# Reading a nanobody interface on a bacterial DUF2479 protein

The target is a bacterial DUF2479 domain-containing protein, possibly one domain of it: MVDRIKLVQNDTGPQIRVVLSDQVTGNPIDLTGATVTLNFREVDGTTALFSRLAFINPEYAPSGIAYIEWEPGDLDVPAGDYEGEIEVVNATGARETIYEKLRFRVREEIA

The starting binder is a 112-residue nanobody: EVQLVESGGGLVQAGGSLRLSCVASGITISNNQLAWYRQPPGNERDWVATIYKGSTYYADSVKGRFTVSRDNAKNTLYLQMNSLEPEDTATYYCWDHRNRIWGQGTLVTVSS

The predicted pose of the binder on its target:
Amino acid sequence: MVDRIKLVQNDTGPQIRVVLSDQVTGNPIDLTGATVTLNFREVDGTTALFSRLAFINPEYAPSGIAYIEWEPGDLDVPAGDYEGEIEVVNATGARETIYEKLRFRVREEIA
Amino acid sequence: EVQLVESGGGLVQAGGSLRLSCVASGITISNNQLAWYRQPPGNERDWVATIYKGSTYYADSVKGRFTVSRDNAKNTLYLQMNSLEPEDTATYYCWDHRNRIWGQGTLVTVSS
Repeated sequence: MVDRIKLVQNDTGPQIRVVLSDQVTGNPIDLTGATVTLNFREVDGTTALFSRLAFINPEYAPSGIAYIEWEPGDLDVPAGDYEGEIEVVNATGARETIYEKLRFRVREEIA
Repeated sequence: EVQLVESGGGLVQAGGSLRLSCVASGITISNNQLAWYRQPPGNERDWVATIYKGSTYYADSVKGRFTVSRDNAKNTLYLQMNSLEPEDTATYYCWDHRNRIWGQGTLVTVSS
């Protein structure tokens, strides 16, 4: 699949820029005062292997832009295919799960 | 228990400077997204500055006058405020994005 984000075991890169939009209106989701979490799991898994809080630059928050950066240990997973489900908790505490999932391919590190 | 404790607020004349501190306990701040917000009397909280890893971000109203920084060894976030104006009068809060917690706030009053 050409739309999979390519990752390497045990790397802390790359940074993933996401643009979050309301599926009904197509408008950017206003991330002001919000938190955005990526739940990283095996394809068709039921439980996240880890959850990663995205960085939100307040200047671009109204445009629905968030950035995912891996912490050490996040990509200490077997090579294979993974998916990410994005959850937004807005400033008032309302929760929304983004329908479209991110797709990842993790390959073995060479040493 | 996770806590953020602000300090350094006070009364200062226009044109003056203050340095605010926010000491974190129960968390490590080194890779955390931390921010300063302020709430002018009778108004909503406004974003002031954010630090994330090696990058800093500022609201237009404070750019060039305020500097956010952190000292990971002291687990402390700072806000250096220079060229203070009466419009900067507010209660200043630090914000920990990861844990979604606020400090108690520290009052800054800038007299004309």

The site combines target strand residues, including T35, R52 and L53, with loop residues around F55, P58, E69 and E71. Initially, binder Q33, Y52 and Y57 gather around target F55, binder Y52 and K53 engage target E69, and CDR3 lies against target T35 and L53.

All structures and binding effects here are model predictions, not experimental findings. Numbering is sequential along each chain rather than by an antibody scheme. Substitutions are always in the binder, and each round builds on the running best and is compared with it.

## Round 1: Q33V/Y52N/Y57I

Q33V/Y52N/Y57I is disfavored by the calculation. All three original residues touch target F55, while binder Q33 also hydrogen-bonds to the target I56 backbone and binder Y52 to target E69. The variant has no reliable placement. Losing both aromatic rings may matter, but the substitutions cannot be judged separately.

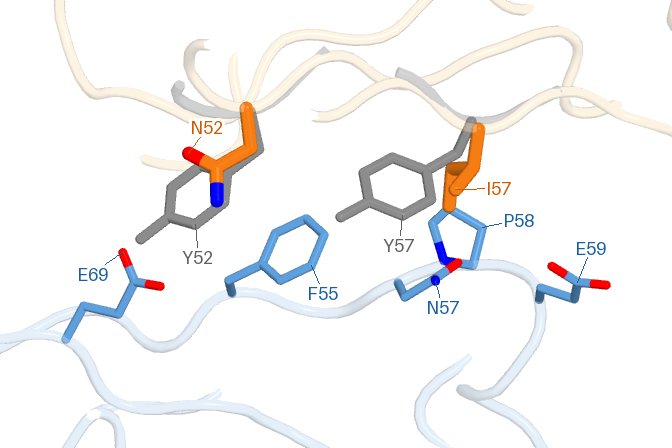
Y57I and Y52N laid onto the earlier pose near target F55, N57 and E69, with old side chains gray, new ones orange and target residues blue. Dashes in these pictures mark polar contacts in a single prediction; the description keeps to bonds found in a majority of the models.

## Round 2: Q33Y/Y57E/H97P

The calculation disfavors Q33Y/Y57E/H97P and finds no convincing binding mode. Two contacts with target F55 change, and proline, which restricts the backbone, replaces a CDR3 histidine resting on target T35, L53 and I56. Any of these could be responsible.

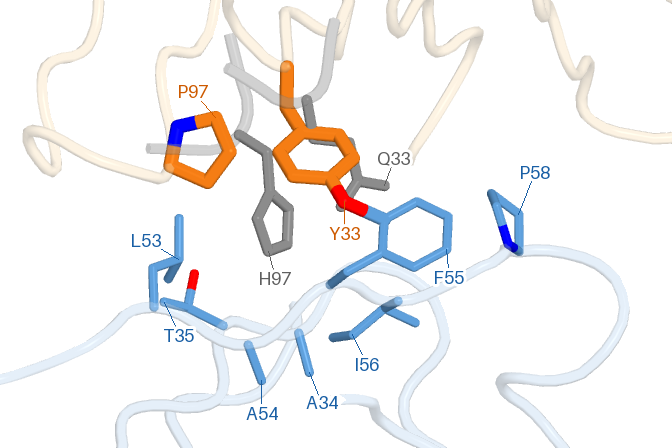
H97P and Q33Y near target T35, L53, F55 and I56.

## Round 3: H97N

H97N leaves the prediction essentially unchanged. Asparagine keeps contact with target L53 and trades the packing on target T35 and I56 for a hydrogen bond to the target A34 backbone. Elsewhere, binder Y37 reaches target G33 and binder Y57 reaches target P58. Gains and losses apparently balance, and histidine stays.

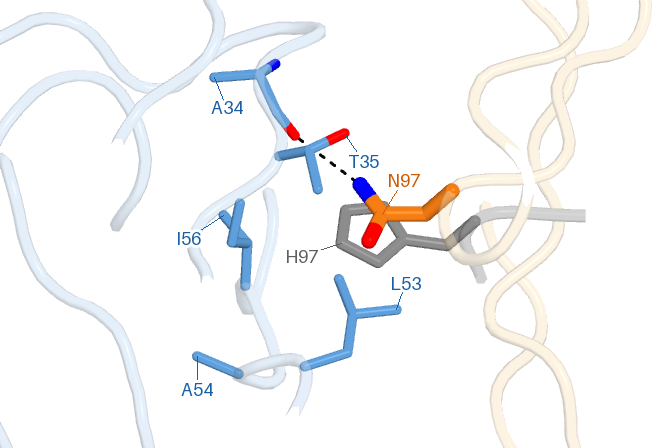
H97N near target A34, T35 and L53.

## Round 4: Y52F

Y52F is disfavored, and its pose is uncertain. Phenylalanine retains the ring that packs on target F55 but lacks the hydroxyl that can hydrogen-bond to target E69. That polar group therefore seems to help position CDR2.

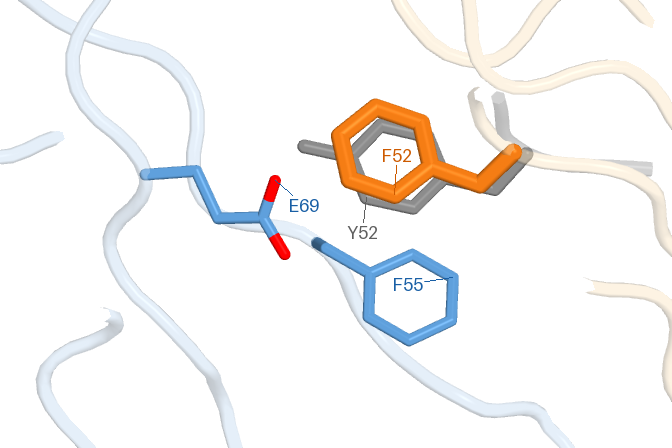
Y52F beside target F55 and E69.

## Round 5: Y57W

The calculation also disfavors Y57W. The tyrosine lies against target F55 and N57, whereas the tryptophan variant cannot be placed with confidence. The larger ring may fit poorly in this arrangement. The starting design remains the running best.

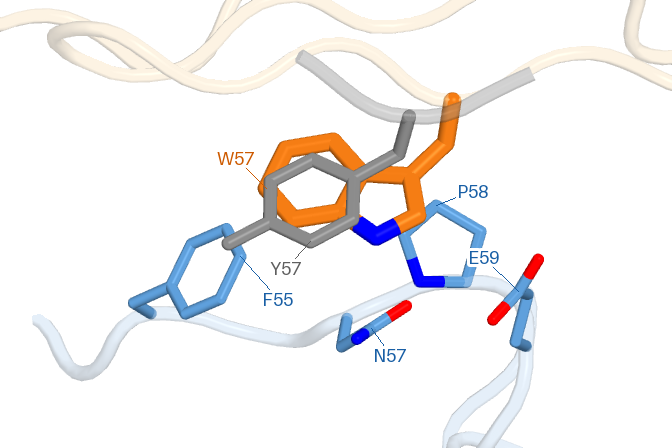
Y57W near target F55, N57 and P58.

## Round 6: K53I

K53I is strongly favored by the calculation and becomes the running best. The lysine's salt bridge with target E69 gives way to isoleucine packing along target E69, W70 and E71. Even glutamates have nonpolar carbons, and a compact hydrophobic side chain plausibly covers this stretch better than a flexible, charged one.

The whole pose shifts. Binder Q33 moves its hydrogen bond from the backbone of target I56 to that of target A54, binder N31 meets target E71, and binder W47 meets target F55. Binder Y57 leaves target N57. Binder Y52 gives up the target E69 side chain and now hydrogen-bonds to the backbone of target L53, Y67 and E69. The benefit probably comes from this reseating as well as from the isoleucine's own contacts.

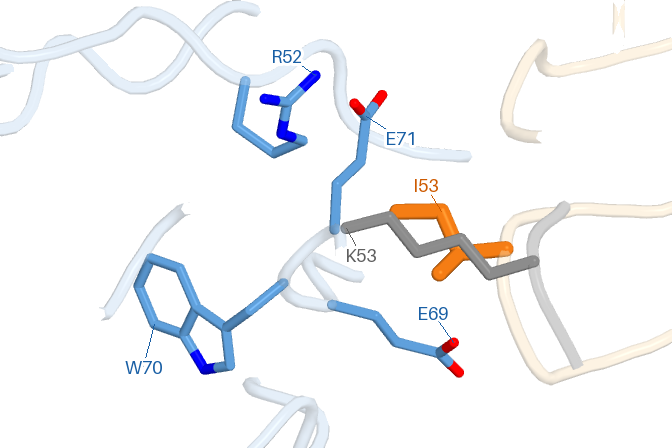
K53I near target E69, W70 and E71, with the old binder laid onto the new pose.

## Round 7: Y52F/I53G/Y57F

Y52F/I53G/Y57F is strongly disfavored, with no dependable pose. It removes the isoleucine side chain and two hydroxyls, from tyrosines that bond to the target backbone (binder Y52) and to target Q15 (binder Y57). Their separate costs are unresolved here.

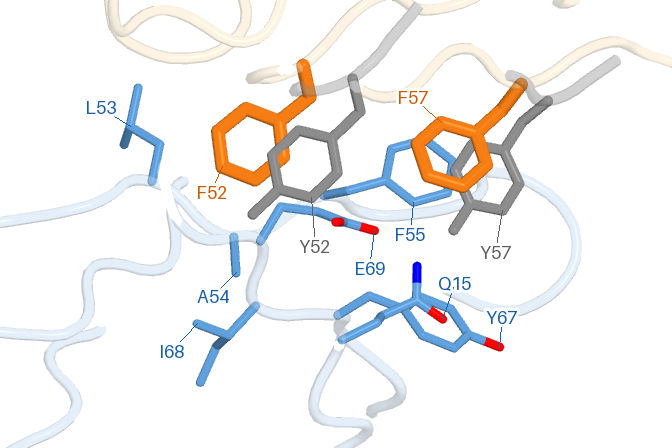
Y52F and Y57F near target Q15, F55, Y67 and E69.

## Round 8: I53G

I53G alone is also heavily disfavored, and the model cannot settle on a complex. Glycine has no side chain to lay against target E69, W70 and E71, and it loosens the loop. Simply being rid of lysine thus seems insufficient to explain round 6.

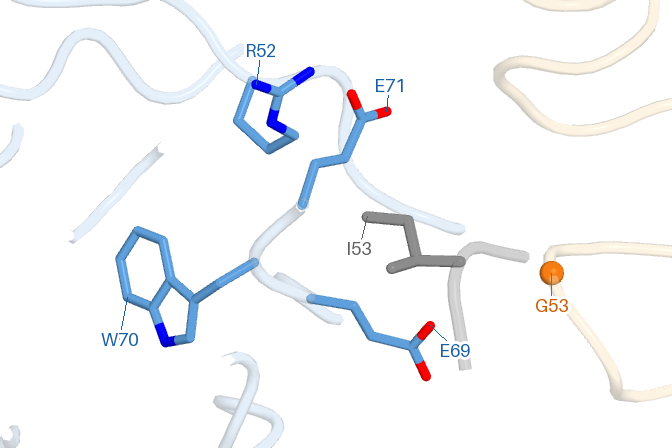
I53G beside target E69, W70 and E71.

## Round 9: N31D/T50S/Y57R

The calculation strongly disfavors N31D/T50S/Y57R, leaving its placement unresolved. Aspartate puts negative charge at a position touching target E71, while the other substitutions remove a methyl group and an aromatic ring from residues against target F55. Repulsion and thinner packing are both plausible causes.

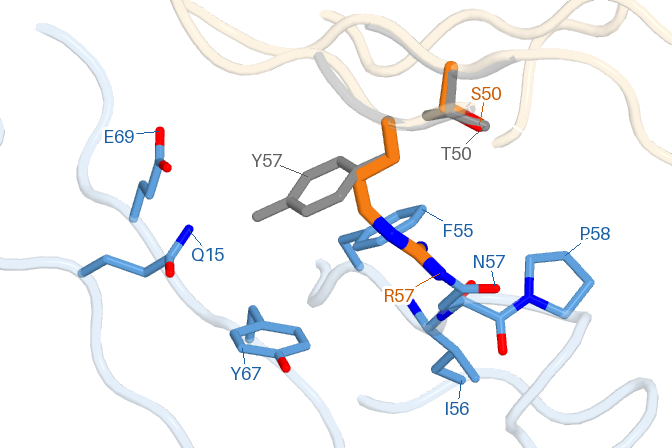
Y57R and T50S laid onto the earlier pose near target Q15, F55 and Y67.

## Round 10: Y52W/I53W/H97M

Y52W/I53W/H97M is disfavored by a wide margin and yields no trustworthy pose. Adjacent tryptophans may crowd the closely fitted CDR2, and the binder Y52 hydroxyl is gone. The effect of methionine at the contact with target L53 cannot be separated.

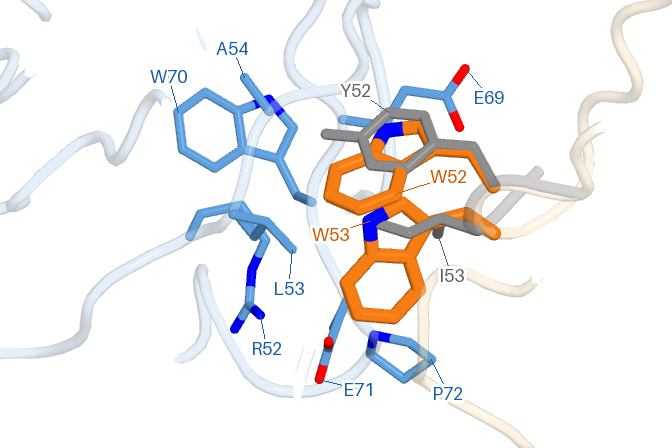
Y52W and I53W laid onto the earlier pose near target L53, E69, W70 and E71.

## Round 11: Q33L/I53E/G54S

Q33L/I53E/G54S is strongly disfavored, again without a clear binding mode. Leucine cannot reproduce glutamine's hydrogen bond to the target A54 backbone, and the new glutamate would face the acidic target E69 and E71. Serine replaces a glycine whose backbone bonds to target E69, with no separable effect.

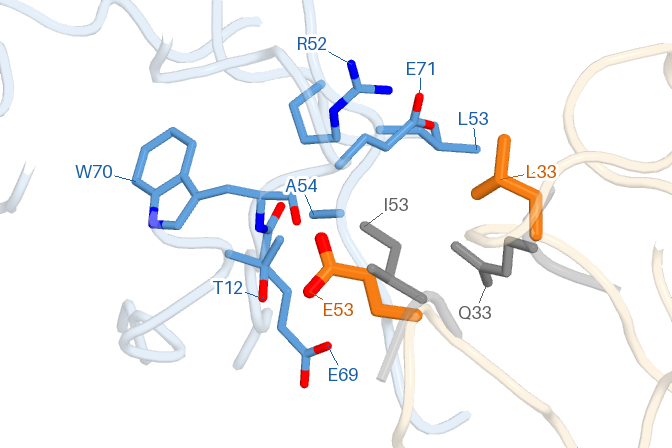
Q33L and I53E laid onto the earlier pose near target A54, E69 and E71.

## Round 12: Y52H/H97R/R98K

The calculation weighs heavily against Y52H/H97R/R98K. Of the tyrosine's contacts, histidine keeps only the bond to the target L53 backbone. Binder K98 finds no stable partner, whereas arginine forms a salt bridge with target E71 despite the nearby positive target R52. New hydrogen bonds, from binder R97 to target A34 and T35 and from binder Y57 to target E69, apparently cannot compensate.

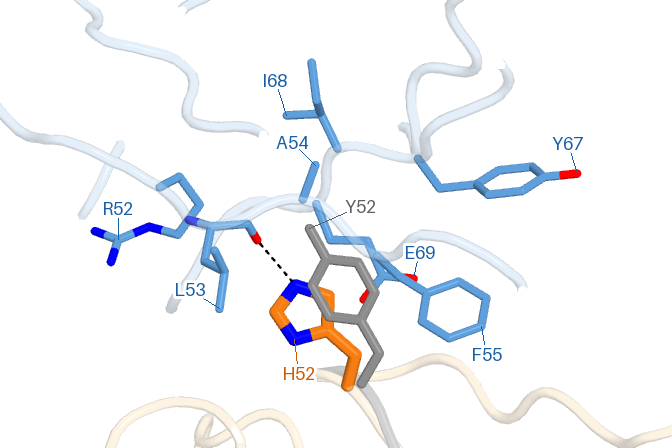
Y52H among target L53, F55, Y67 and E69.

## Round 13: G54S/Y57W/H97F

G54S/Y57W/H97F is favored by the calculation and is carried forward as the running best. Serine keeps the backbone hydrogen bond to target E69 and adds another through its side chain. Tryptophan gives up the bond to target Q15 but packs on both target F55 and Y67. Phenylalanine offers target L53 a more hydrophobic partner than histidine.

Y57W is disfavored in round 5, so the shifted pose may be what accommodates it, although this round cannot credit any one substitution.

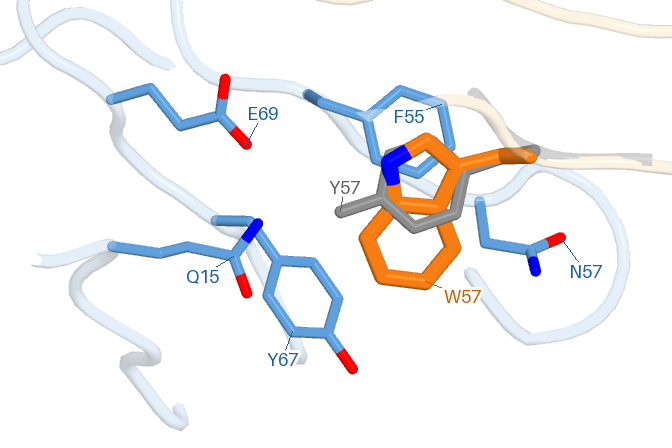
Y57W near target Q15, F55 and Y67.

## Round 14: S54G

Reverting with S54G makes no appreciable difference to the calculation. The side-chain hydrogen bond to target E69 disappears, while the backbone bond persists. The previous gain therefore probably comes from Y57W, H97F or both. Serine stays in the running best.

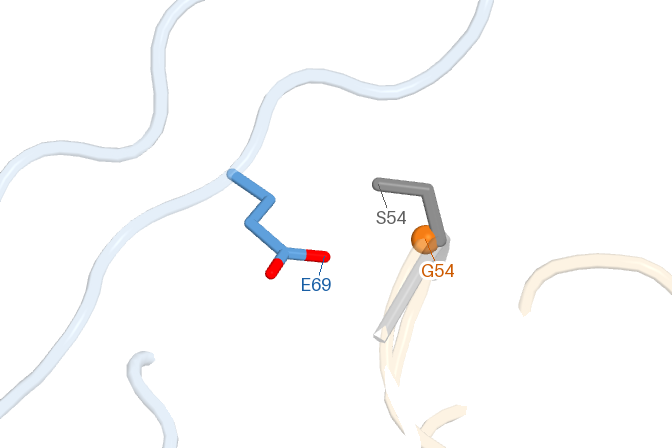
S54G beside target E69.

## Round 15: S54Q/S55D/F97Y

S54Q/S55D/F97Y is sharply disfavored, and no credible pose emerges. Both serines hydrogen-bond to target E69, so an aspartate here could repel their former partner. The longer glutamine and the added hydroxyl near target L53 may also contribute.

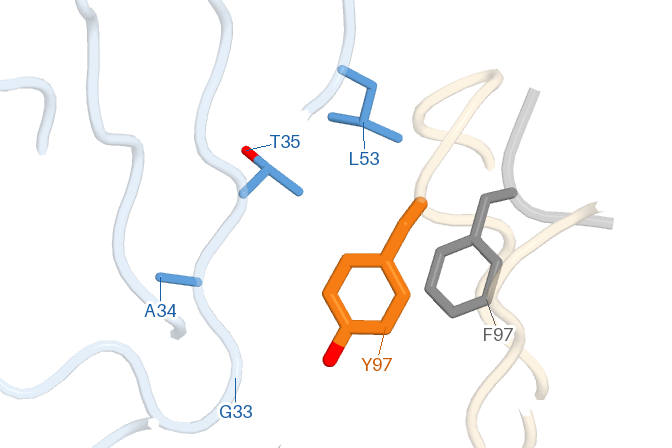
F97Y near target A34, T35 and L53.

## Round 16: I53K

The calculation strongly disfavors restoring lysine with I53K. The packing on target E69, W70 and E71 gives way to an uncertain pose. Together with rounds 6 and 8, this suggests that nonpolar fit matters more here than complementary charge.

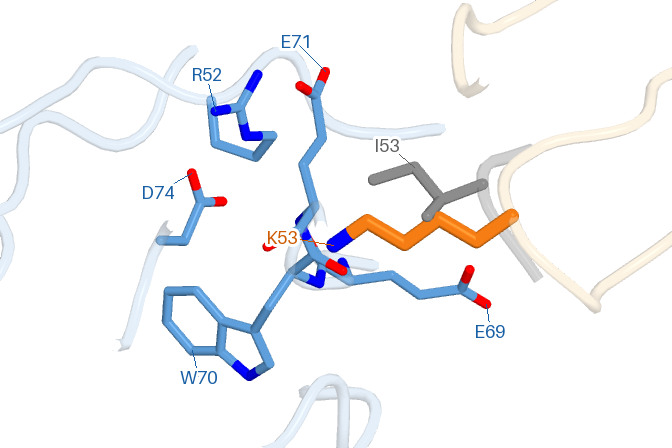
I53K laid onto the earlier pose near target E69, W70 and E71.

## Round 17: Y52P/F97D/R100L

Y52P/F97D/R100L is heavily disfavored and cannot be positioned reliably. Proline removes the tyrosine's ring and hydroxyl, and aspartate brings charge to the hydrophobic target L53. Binder R100 only grazes target T35, making its replacement a less obvious suspect.

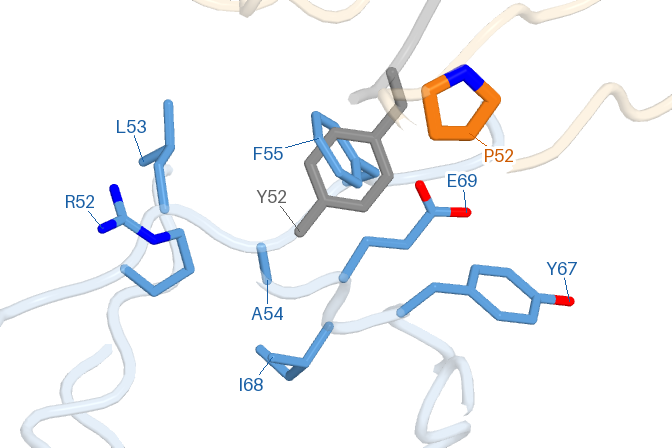
Y52P near target L53, F55, Y67 and E69.

## Round 18: T50I

T50I is strongly disfavored by the calculation, with no well-defined complex. Threonine sits against target F55, and isoleucine swaps its hydroxyl for a larger nonpolar branch. Tight space or a need for that hydroxyl could explain the result, but the contacts do not say which.

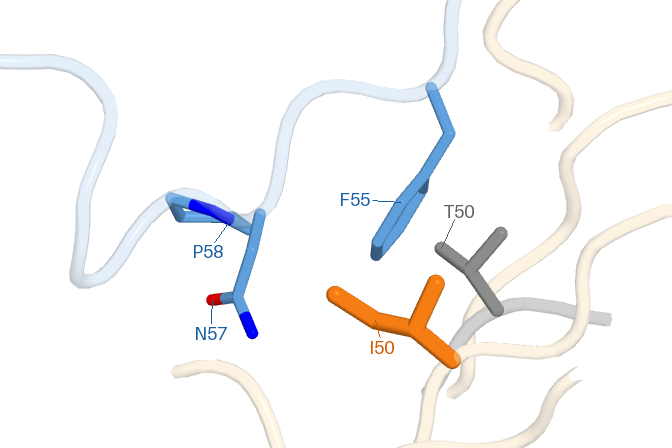
T50I near target F55, N57 and P58.

## Round 19: S55A

The calculation strongly disfavors S55A. Alanine loses the hydrogen bond to target E69 and merely brushes target Q15 and E69. Binder W57 gains contact with target E69, but binder Y52 loses its packing on target A54 and F55 and its bond to the target Y67 backbone. Unlike the hydroxyl of binder S54, this one seems to hold the surrounding interface in place.

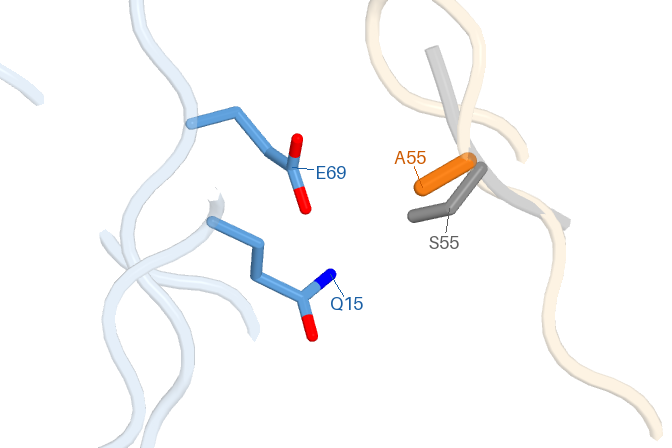
S55A beside target Q15 and E69.

## The final design

The best design overall comes from round 13 and carries K53I/G54S/Y57W/H97F: EVQLVESGGGLVQAGGSLRLSCVASGITISNNQLAWYRQPPGNERDWVATIYISSTWYADSVKGRFTVSRDNAKNTLYLQMNSLEPEDTATYYCWDFRNRIWGQGTLVTVSS

The calculation strongly favors it over the start and predicts its interface with confidence.

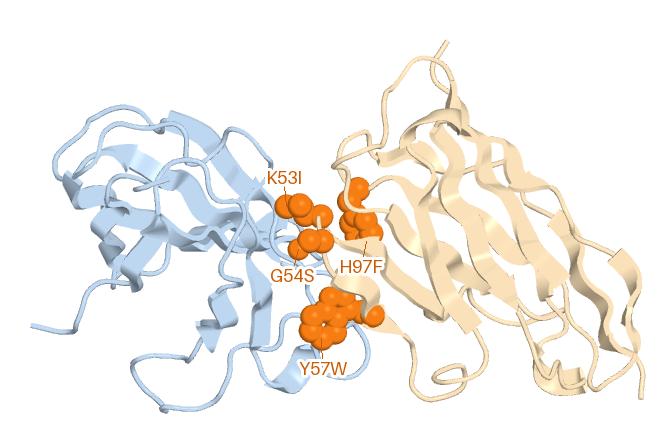
The final complex, with the target pale blue, the binder pale orange and side chains that differ from the start as orange spheres.

## What this target wants from a binder

The predictions favor an interface carried by CDR2. They prefer tyrosine at binder position 52, packing on target F55 and bonding to the target backbone; isoleucine at 53, along target E69, W70 and E71; and serine at 55, hydrogen-bonding to target E69. Binder position 54 accepts glycine or serine, while threonine is preferred to isoleucine at 50.

In the shifted pose, the predictions favor binder W57 against target F55 and Y67 together with binder F97 against target L53, though their shares are unresolved. Binder Q33 and W47 complete the packing around target F55, and binder R98 pairs with target E71, but none of these three is tested alone.

The clearest things to avoid, by these predictions, are replacing binder Y52, putting glycine or lysine at binder position 53, and removing the binder S55 hydroxyl. Acidic residues facing target E69 or E71 and tryptophans at binder positions 52 and 53 also look unfavorable, although that evidence comes only from combined substitutions.